Substitutions in a minibinder against a DjlA N-terminal domain-containing protein

The binder covers a largely helical surface of its target, a co-chaperone DjlA N-terminal domain-containing protein from the FCB group. The site has a hydrophobic centre bordered by a loop and several charged residues. All structures and binding effects described here are predictions, not experimental findings.

Target sequence: MNRDEGTRKQASPVELAALLADAVCVPGIGEKEAVGQLAAALQVQEEAISEELLYLRAFAIDFAVLMSLGDSPEKDQILSRYYEHWERIDGEAEGTLAILEQRLRDYAAIVGDVEPGHGGLARQLGIALAARCGVDAGPEAGELMIFGARLFAALFDEVSGLLTEVEIVLLEEQ

Starting binder sequence: SSGFISPEGKEILKKLLLEILDIQESKAKERKEIFKKKRDEADDNDKNKGIYELIIEFLDDFIKDLKEAKKEVEEMD

Co-folded model of the target and the binder:
């Protein structure tokens, strides 16, 4: 009787990294509708909001893998392959990789600057998202900030949950 | 029930959405407990201890959002 492994699916770092990289480019459920409404209300290009959300998703995934798996071979193998997929994204959309890397540094700096009980990390990331979209203060700016915060938290939870639900089968290192 | 039959598709979607939100809430609570454990086991000198607290905090907010979403679905026509 195999009680320890009977119900968990197995996944390799290659498979997980590919899935995670696809999630960077794919909007969540209802995101396209929400982005359209926000773009109209804020009088900004829908593409501008979608682009900044892509960067936020990429960070949320990176952060979720790092914090869920810690300093581990699983984290190393997944993130190494995940970053390789970013290079493919740049080949399809000129200049995107450099902007993505800068945004990840900017969001990571916010993690280093936020203290518990002082406004919350997700809220601070949502504020940064809105600033990157060039959005002035106002009710619709607040809606974009909240949207970003919720997207970040939801994606973090989804990725962390995935990593809990699968048995990660390490690749042989040479 | 009333003397009218609501569109069965609408009731099925409402039930499915409530089930999805329940699963999301349960999973988010599980992640919150995982990160509470990481925080509690972290050495006082561990730089990640503060980061675990930030994660617990935004998961709390996310759970509150899910509970509010469930109330909105339950009250949907």
């Amino acid at each position: 009787m195999n009680r320890d492994e009977g119900t968990r699916k197995q996944a390799s770092p290659v498979e997980l990294a590919a899935l995670l990289a696809d999630a960077v480019c794919v909007p969540g459920i209802g995101e396209k509708e929400a982005v359209g409404q926000l773009a109209a209300a804020l009088q900004v290009q829908e593409e501008a909001i979608s682009e900044e959300l892509l960067y936020l998703r990429a960070f949320a995934i990176d952060f979720a893998v790092l914090m869920s798996l810690g300093d581990s071979p699983e984290k190393d193998q997944i993130l190494s392959r995940y970053y390789e997929h970013w290079e493919r994204i740049d080949g399809e959309a000129e200049g995107t990789l450099a902007i993505l890397e800068q945004r990840l540094r900017d969001y990571a700096a916010i993690v280093g600057d936020v203290e518990p009980g002082h406004g919350g990390l997700a809220r601070q990331l949502g504020i940064a998202l809105a600033a990157r979209c060039g959005v002035d203060a106002g009710p619709e700016a607040g809606e974009l900030m909240i949207f970003g915060a919720r997207l970040f938290a939801a994606l973090f939870d989804e990725v962390s949950g995935l990593l809990t639900e699968v048995e990660i089968v390490l690749l042989e290192e040479q | 029930s009333s003397g009218f039959i609501s569109p069965e598709g609408k009731e099925i979607l409402k039930k499915l959405l409530l089930e999805i939100l329940d699963i999301q809430e349960s999973k988010a609570k599980e992640r919150k407990e995982i990160f509470k454990k990481k925080r509690d086991e972290a050495d006082d000198n561990d730089k990640n201890k503060g980061i675990y607290e930030l994660i617990i905090e935004f998961l709390d907010d996310f759970i509150k959002d899910l509970k509010e979403a469930k109330k909105e679905v339950e009250e949907m026509d």

The 77-residue binder meets the target with two helices. The first sets Phe35 against target Met67 and Phe156, while the second supplies a longer row of contacts from Asn48 to Asp65. Each mutant is made from, and compared with, the best design so far.

1. The first mutant has tyrosine in place of Phe35, which rests on target Met67 and Phe156. In this binder, the substitution greatly reduces predicted binding. No reliable bound arrangement emerges, perhaps because the added hydroxyl is poorly accommodated in this nonpolar contact.

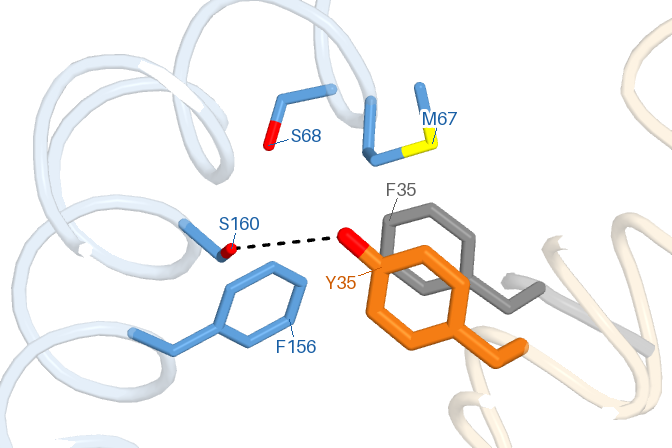
Tyrosine (orange) in place of binder Phe35 (gray), with target Met67, Ser68, Phe156 and Ser160 in blue. The close-ups each come from a single predicted structure, whose polar contacts are dashed; the text counts only contacts that most of the models share.

2. Valine replaces Ile34, tyrosine Phe58 and serine Asp65. Ile34 grazes target Thr164, Phe58 sits among target Phe63, Leu121, Ala122, Phe152, Ala153 and Phe156, and Asp65 forms a salt bridge with target Arg150. Together, the substitutions severely impair modelled binding. The complex becomes uncertain; a buried hydroxyl or the missing charge could be responsible.

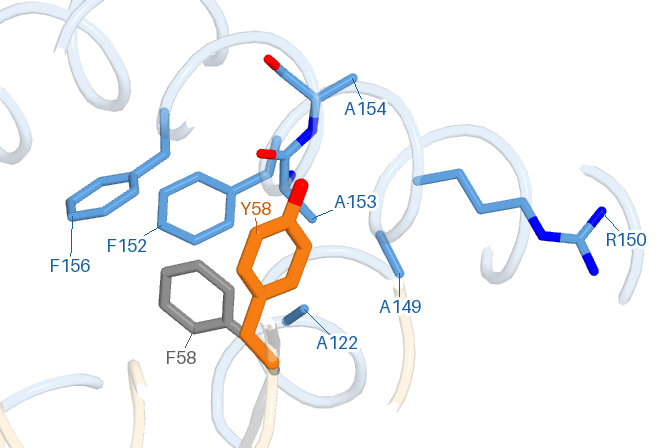
Tyrosine in place of Phe58, overlaid on the earlier pose near target Ala122, Phe152, Ala153 and Phe156.

3. Isoleucine takes the place of Phe62, which lies against target Ala153, Ala154 and Asp157. Predicted binding deteriorates sharply. The binder cannot be placed reliably, which suggests that a flat ring covers these alanines better than a shorter, branched chain.

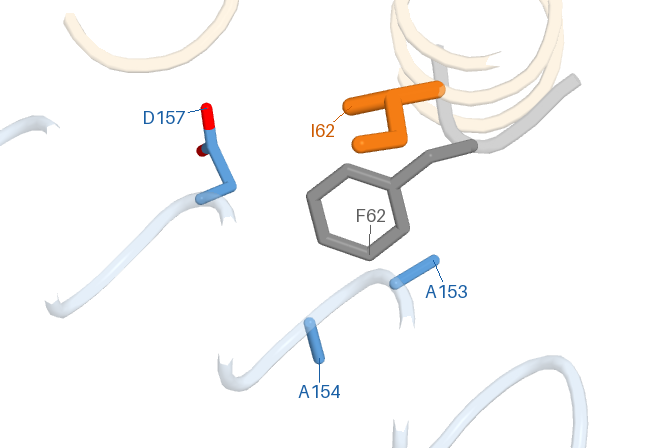
Isoleucine in place of Phe62, beside target Ala153, Ala154 and Asp157.

4. This mutant has tyrosine in place of Asp65, the partner of target Arg150. The computed verdict is a large loss. New contacts are unresolved, but a neutral ring cannot keep the salt bridge, a likely cause.

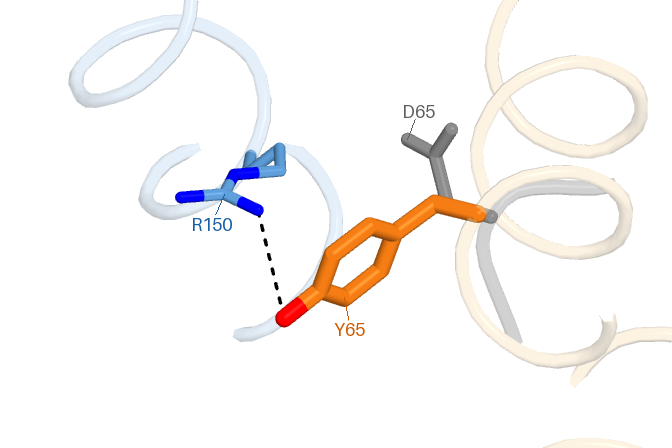
Tyrosine in place of Asp65, beside target Arg150.

5. Tryptophan replaces both Phe35 and Glu53, and isoleucine replaces Phe62. The phenylalanines cover the target's helices, and Glu53 touches target Pro116. The mutant's predicted hold is far looser. It finds no dependable position, and isoleucine at 62, damaging alone, may be explanation enough.

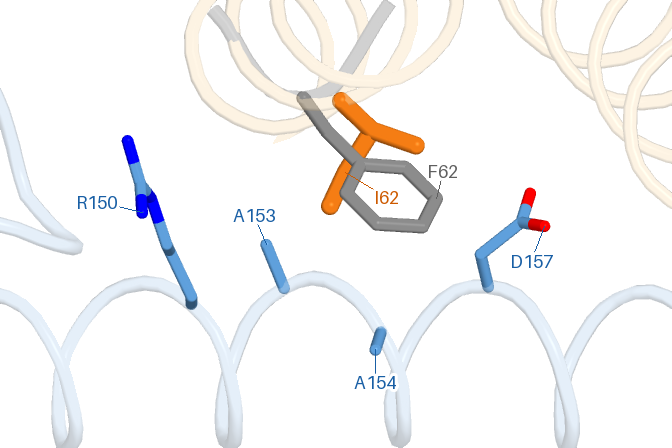
Isoleucine in place of Phe62, overlaid on the earlier pose near target Arg150, Ala153, Ala154 and Asp157.

6. Arginine replaces Ile23, tyrosine Phe35 and leucine Ile51. Ile23 has no lasting target contact, Phe35 meets target Met67 and Phe156, and Ile51 meets target Phe63, Met67 and Val111. The combination is predicted to lower affinity greatly. Its placement is unclear, and the tyrosine alone could account for the loss.

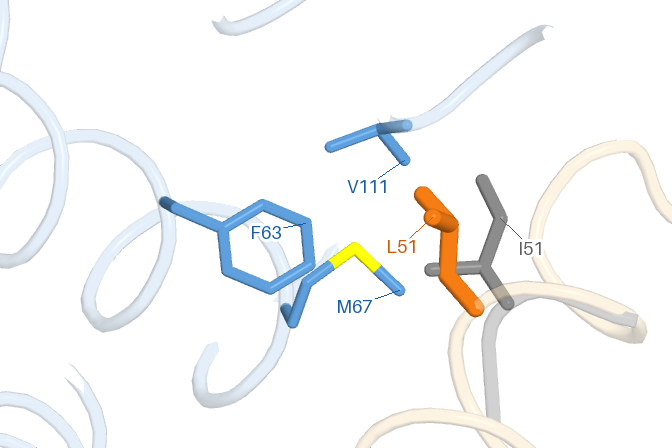
Leucine in place of Ile51, overlaid on the earlier pose near target Phe63, Met67 and Val111.

7. Threonine replaces Lys38, methionine Ile55 and glutamate Asp65. Lys38 brushes target Met67 and Ser68, Ile55 presses against target Phe63, Met67 and Phe156, and Asp65 pairs with target Arg150. In this binder, the set strongly reduces predicted binding. No trustworthy complex results although position 65 stays acidic, so altered reach or packing may matter.

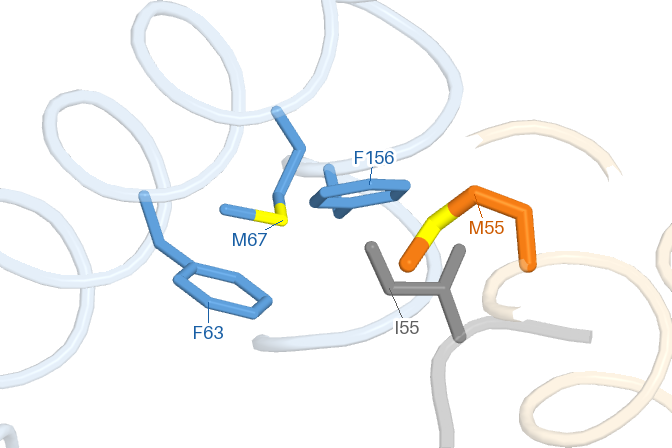
Methionine in place of Ile55, beside target Phe63, Met67 and Phe156.

8. Phenylalanine stands in place of Asp65, opposite target Arg150. Introduced alone, it severely impairs modelled binding. As with tyrosine, the binding mode is uncertain, and a ring appears to be a poor exchange for the charge pair.

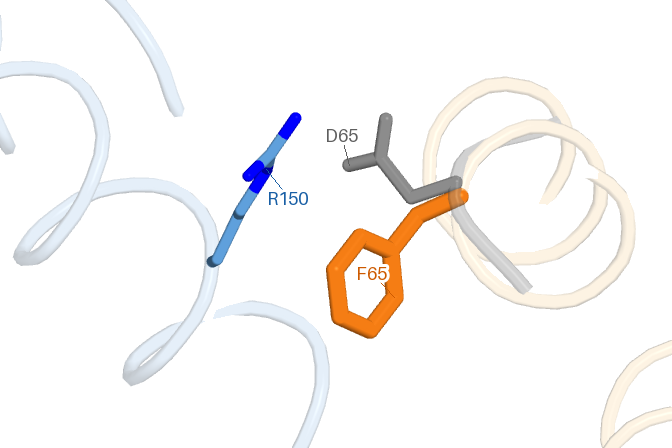
Phenylalanine in place of Asp65, overlaid on the earlier pose near target Arg150.

9. Methionine replaces Phe35, tyrosine Gly50 and leucine Glu57. Phe35 covers target Met67 and Phe156, Gly50 just reaches target Pro116, and Glu57 hydrogen-bonds to the backbone of target Gly117. Predicted binding falls steeply. With no credible complex to inspect, the lost ring, added bulk and lost hydrogen bond all remain possible causes.

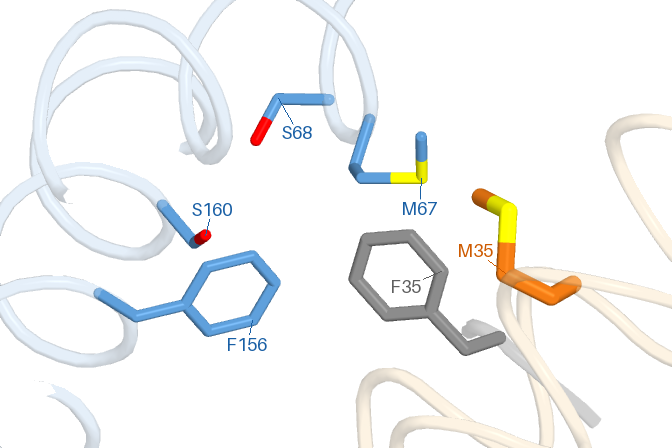
Methionine in place of Phe35, beside target Met67, Ser68, Phe156 and Ser160.

10. This mutant has methionine in place of Asn48, which leans on target Met67. The computed result is a heavy loss. The bound arrangement is unresolved, and the original contact does not explain why.

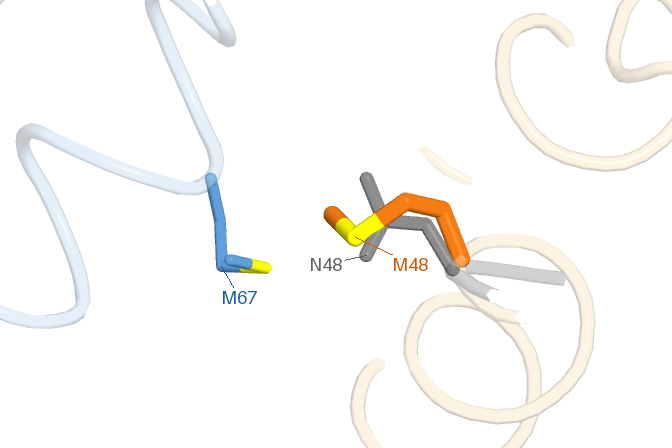
Methionine in place of Asn48, beside target Met67.

11. Methionine replaces Phe35, leucine Ile51 and valine Leu54. Phe35 and Ile51 share target Met67, while Leu54 contacts target Val114, Glu115, Pro116 and Leu121. The modelled grip is much weaker. No reliable complex forms even though all three residues remain hydrophobic, suggesting that shape matters too.

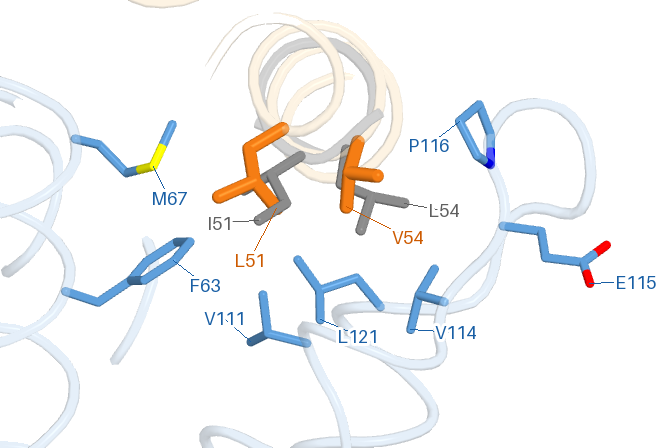
Valine in place of Leu54 and leucine in place of Ile51, near target Phe63, Met67, Val114, Pro116 and Leu121.

12. Serine takes the place of Leu54, which spans the target's Val114–Pro116 loop segment and Leu121. The substitution is predicted to lower affinity. Serine retains only target Leu121, probably being too short and polar to pack against the loop.

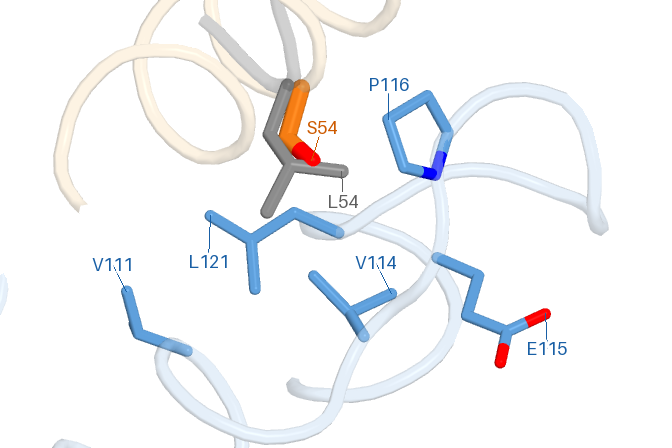
Serine in place of Leu54, beside target Val114, Glu115, Pro116 and Leu121.

13. This mutant has tyrosine in place of Phe62, over target Ala153, Ala154 and Asp157. In this binder, the substitution boosts predicted binding, and it is carried forward. Tyrosine keeps the same three neighbours, so contacts alone do not explain the gain. Its hydroxyl may suit this partly polar surface while the ring preserves packing.

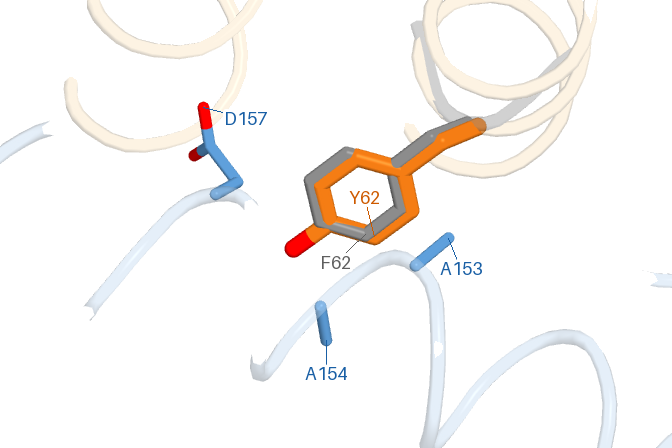
Tyrosine in place of Phe62, beside target Ala153, Ala154 and Asp157.

14. Leucine stands in place of Lys27, which forms a salt bridge with target Glu165 in the starting design but now only skims it and target Asp157. Predicted binding deteriorates sharply against the best design so far. Leucine keeps just a marginal contact with target Asp157. Losing a positive charge near two acids may cost more than such light contacts imply.

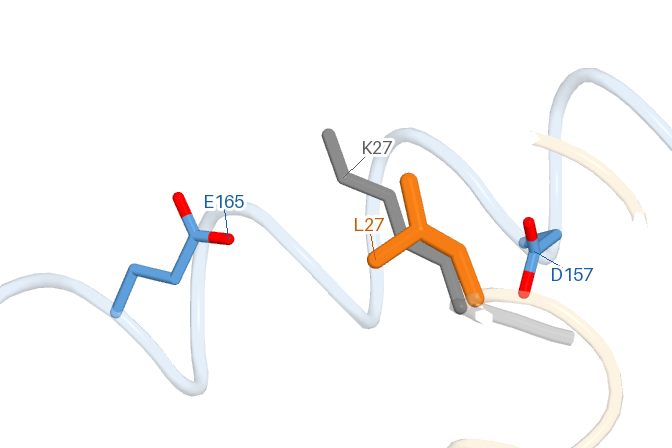
Leucine in place of Lys27, beside target Asp157 and Glu165.

15. Asparagine replaces Arg31, arginine Gly50 and methionine Phe58. Arg31 forms a salt bridge with target Asp157, lies along target Ser160 and Gly161, and hydrogen-bonds to target Thr164. Gly50 grazes target Pro116, and Phe58 occupies the hydrophobic centre. The computed verdict is a gain, and all three substitutions are kept alongside Tyr62. Asn31 hydrogen-bonds to target Asp157 and Ser160. Arg50 hydrogen-bonds to the backbone of target Val111 and Val114 and rests against target Gly112 and Pro116. Met58 loses target Leu121 but retains target Ala122, Phe152, Ala153 and Phe156. Binder Ile34, Phe35 and Leu59 also gain packing with target Thr164, Ser160 and Asp157, respectively. Anchoring the loop plausibly helps, though no substitution is tested alone.

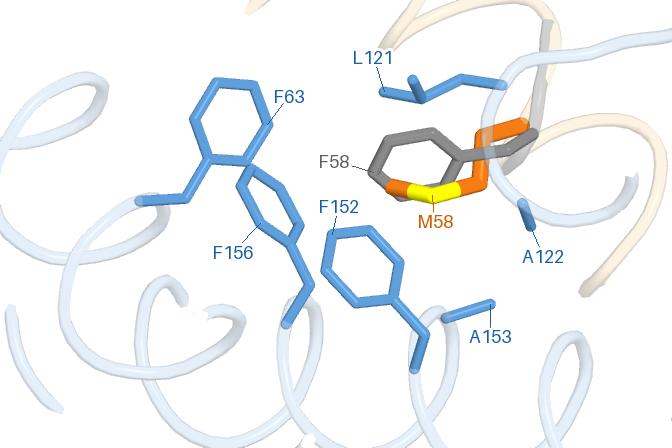
Methionine in place of Phe58, among target Phe63, Leu121, Ala122, Phe152, Ala153 and Phe156.

16. Threonine replaces Asn31, leucine Ile51 and alanine Met58. Asn31 bonds to target Asp157 and Ser160, while the other two cover the hydrophobic centre. The predicted hold is looser than that of the best design so far. Thr31 bonds only to target Asp157, Leu51 keeps only target Met67, and Ala58 scarcely reaches target Ala122 and Ala153. Phe35 also loses target Ser160. The loss probably reflects this general thinning of the interface.

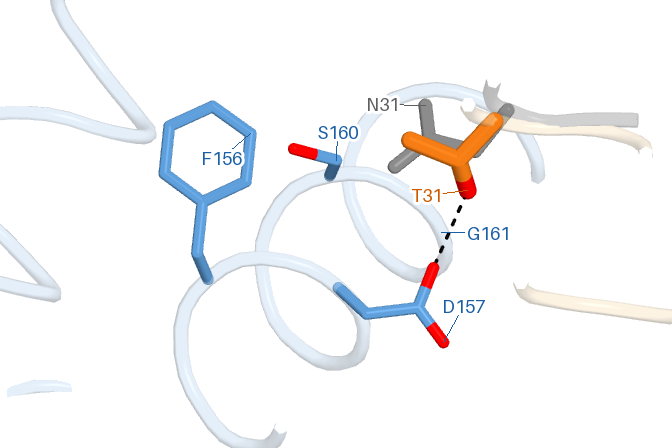
Threonine in place of Asn31, beside target Phe156, Asp157, Ser160 and Gly161.

17. Tryptophan replaces Asn48, isoleucine Met58 and methionine Tyr62. Asn48 touches target Met67, Met58 sits in the hydrophobic centre, and Tyr62 covers target Ala153, Ala154 and Asp157. The mutant is predicted to have far lower affinity. Trp48 adds target Leu66, Ile58 gains target Leu121 but loses Ala122 and Phe156, and Met62 loses target Ala153. Binder Lys38 also loses a hydrogen bond to the backbone of target Ser68. Poorer fit at 58 and 62 may contribute, as may bulk at 48.

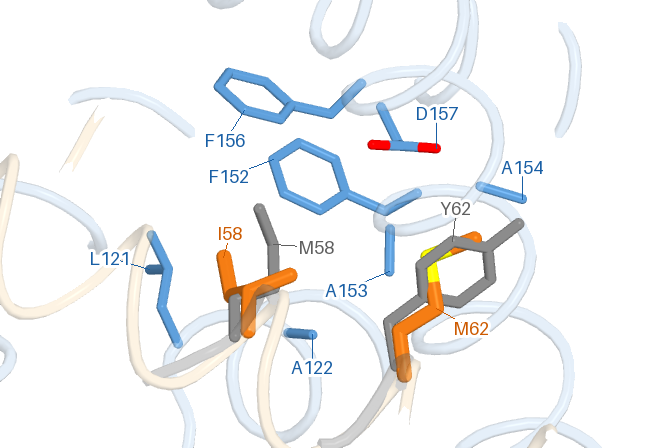
Isoleucine in place of Met58 and methionine in place of Tyr62, near target Leu121, Phe152, Ala153, Phe156 and Asp157.

The best design overall is mutant 15, which carries Asn31, Arg50, Met58 and Tyr62. It is predicted to bind far better than the starting design, with a confidently modelled interface.

Final binder sequence: SSGFISPEGKEILKKLLLEILDIQESKAKENKEIFKKKRDEADDNDKNKRIYELIIEMLDDYIKDLKEAKKEVEEMD

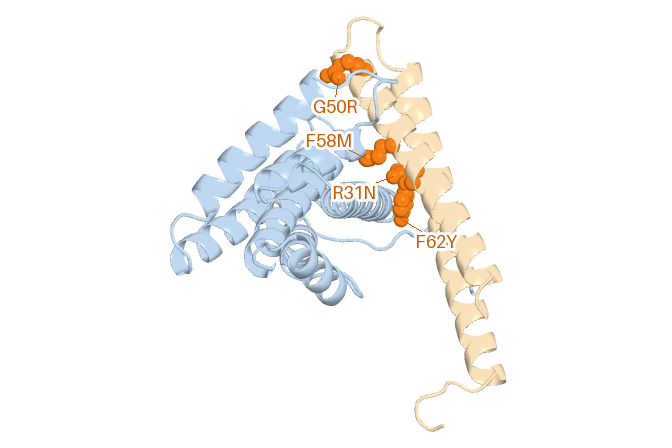
The final complex, with the target pale blue, the binder pale orange and the substituted side chains as orange spheres.

The predictions favor a closely fitted hydrophobic core, with binder Phe35, Ile51, Ile55 and Met58 covering the patch around target Phe63, Met67, Phe152 and Phe156. They also favor leucine at 54 against the target's loop and an aromatic ring at 62, preferably tyrosine. Around this core, the preferred binder matches charges, with Lys27 near target Glu165 and Asp65 against target Arg150. Asn31 and Arg50 supply hydrogen bonds to a target helix and the loop region, although their predicted benefit is seen only together with Met58.

The clearest changes to avoid are those that weaken predicted binding on their own: leucine at 27, tyrosine at 35, methionine at 48, serine at 54, isoleucine at 62, and tyrosine or phenylalanine at 65. Combinations of seemingly conservative hydrophobic substitutions can also fare badly in the models, so this surface appears to select for side-chain shape as well as chemical class.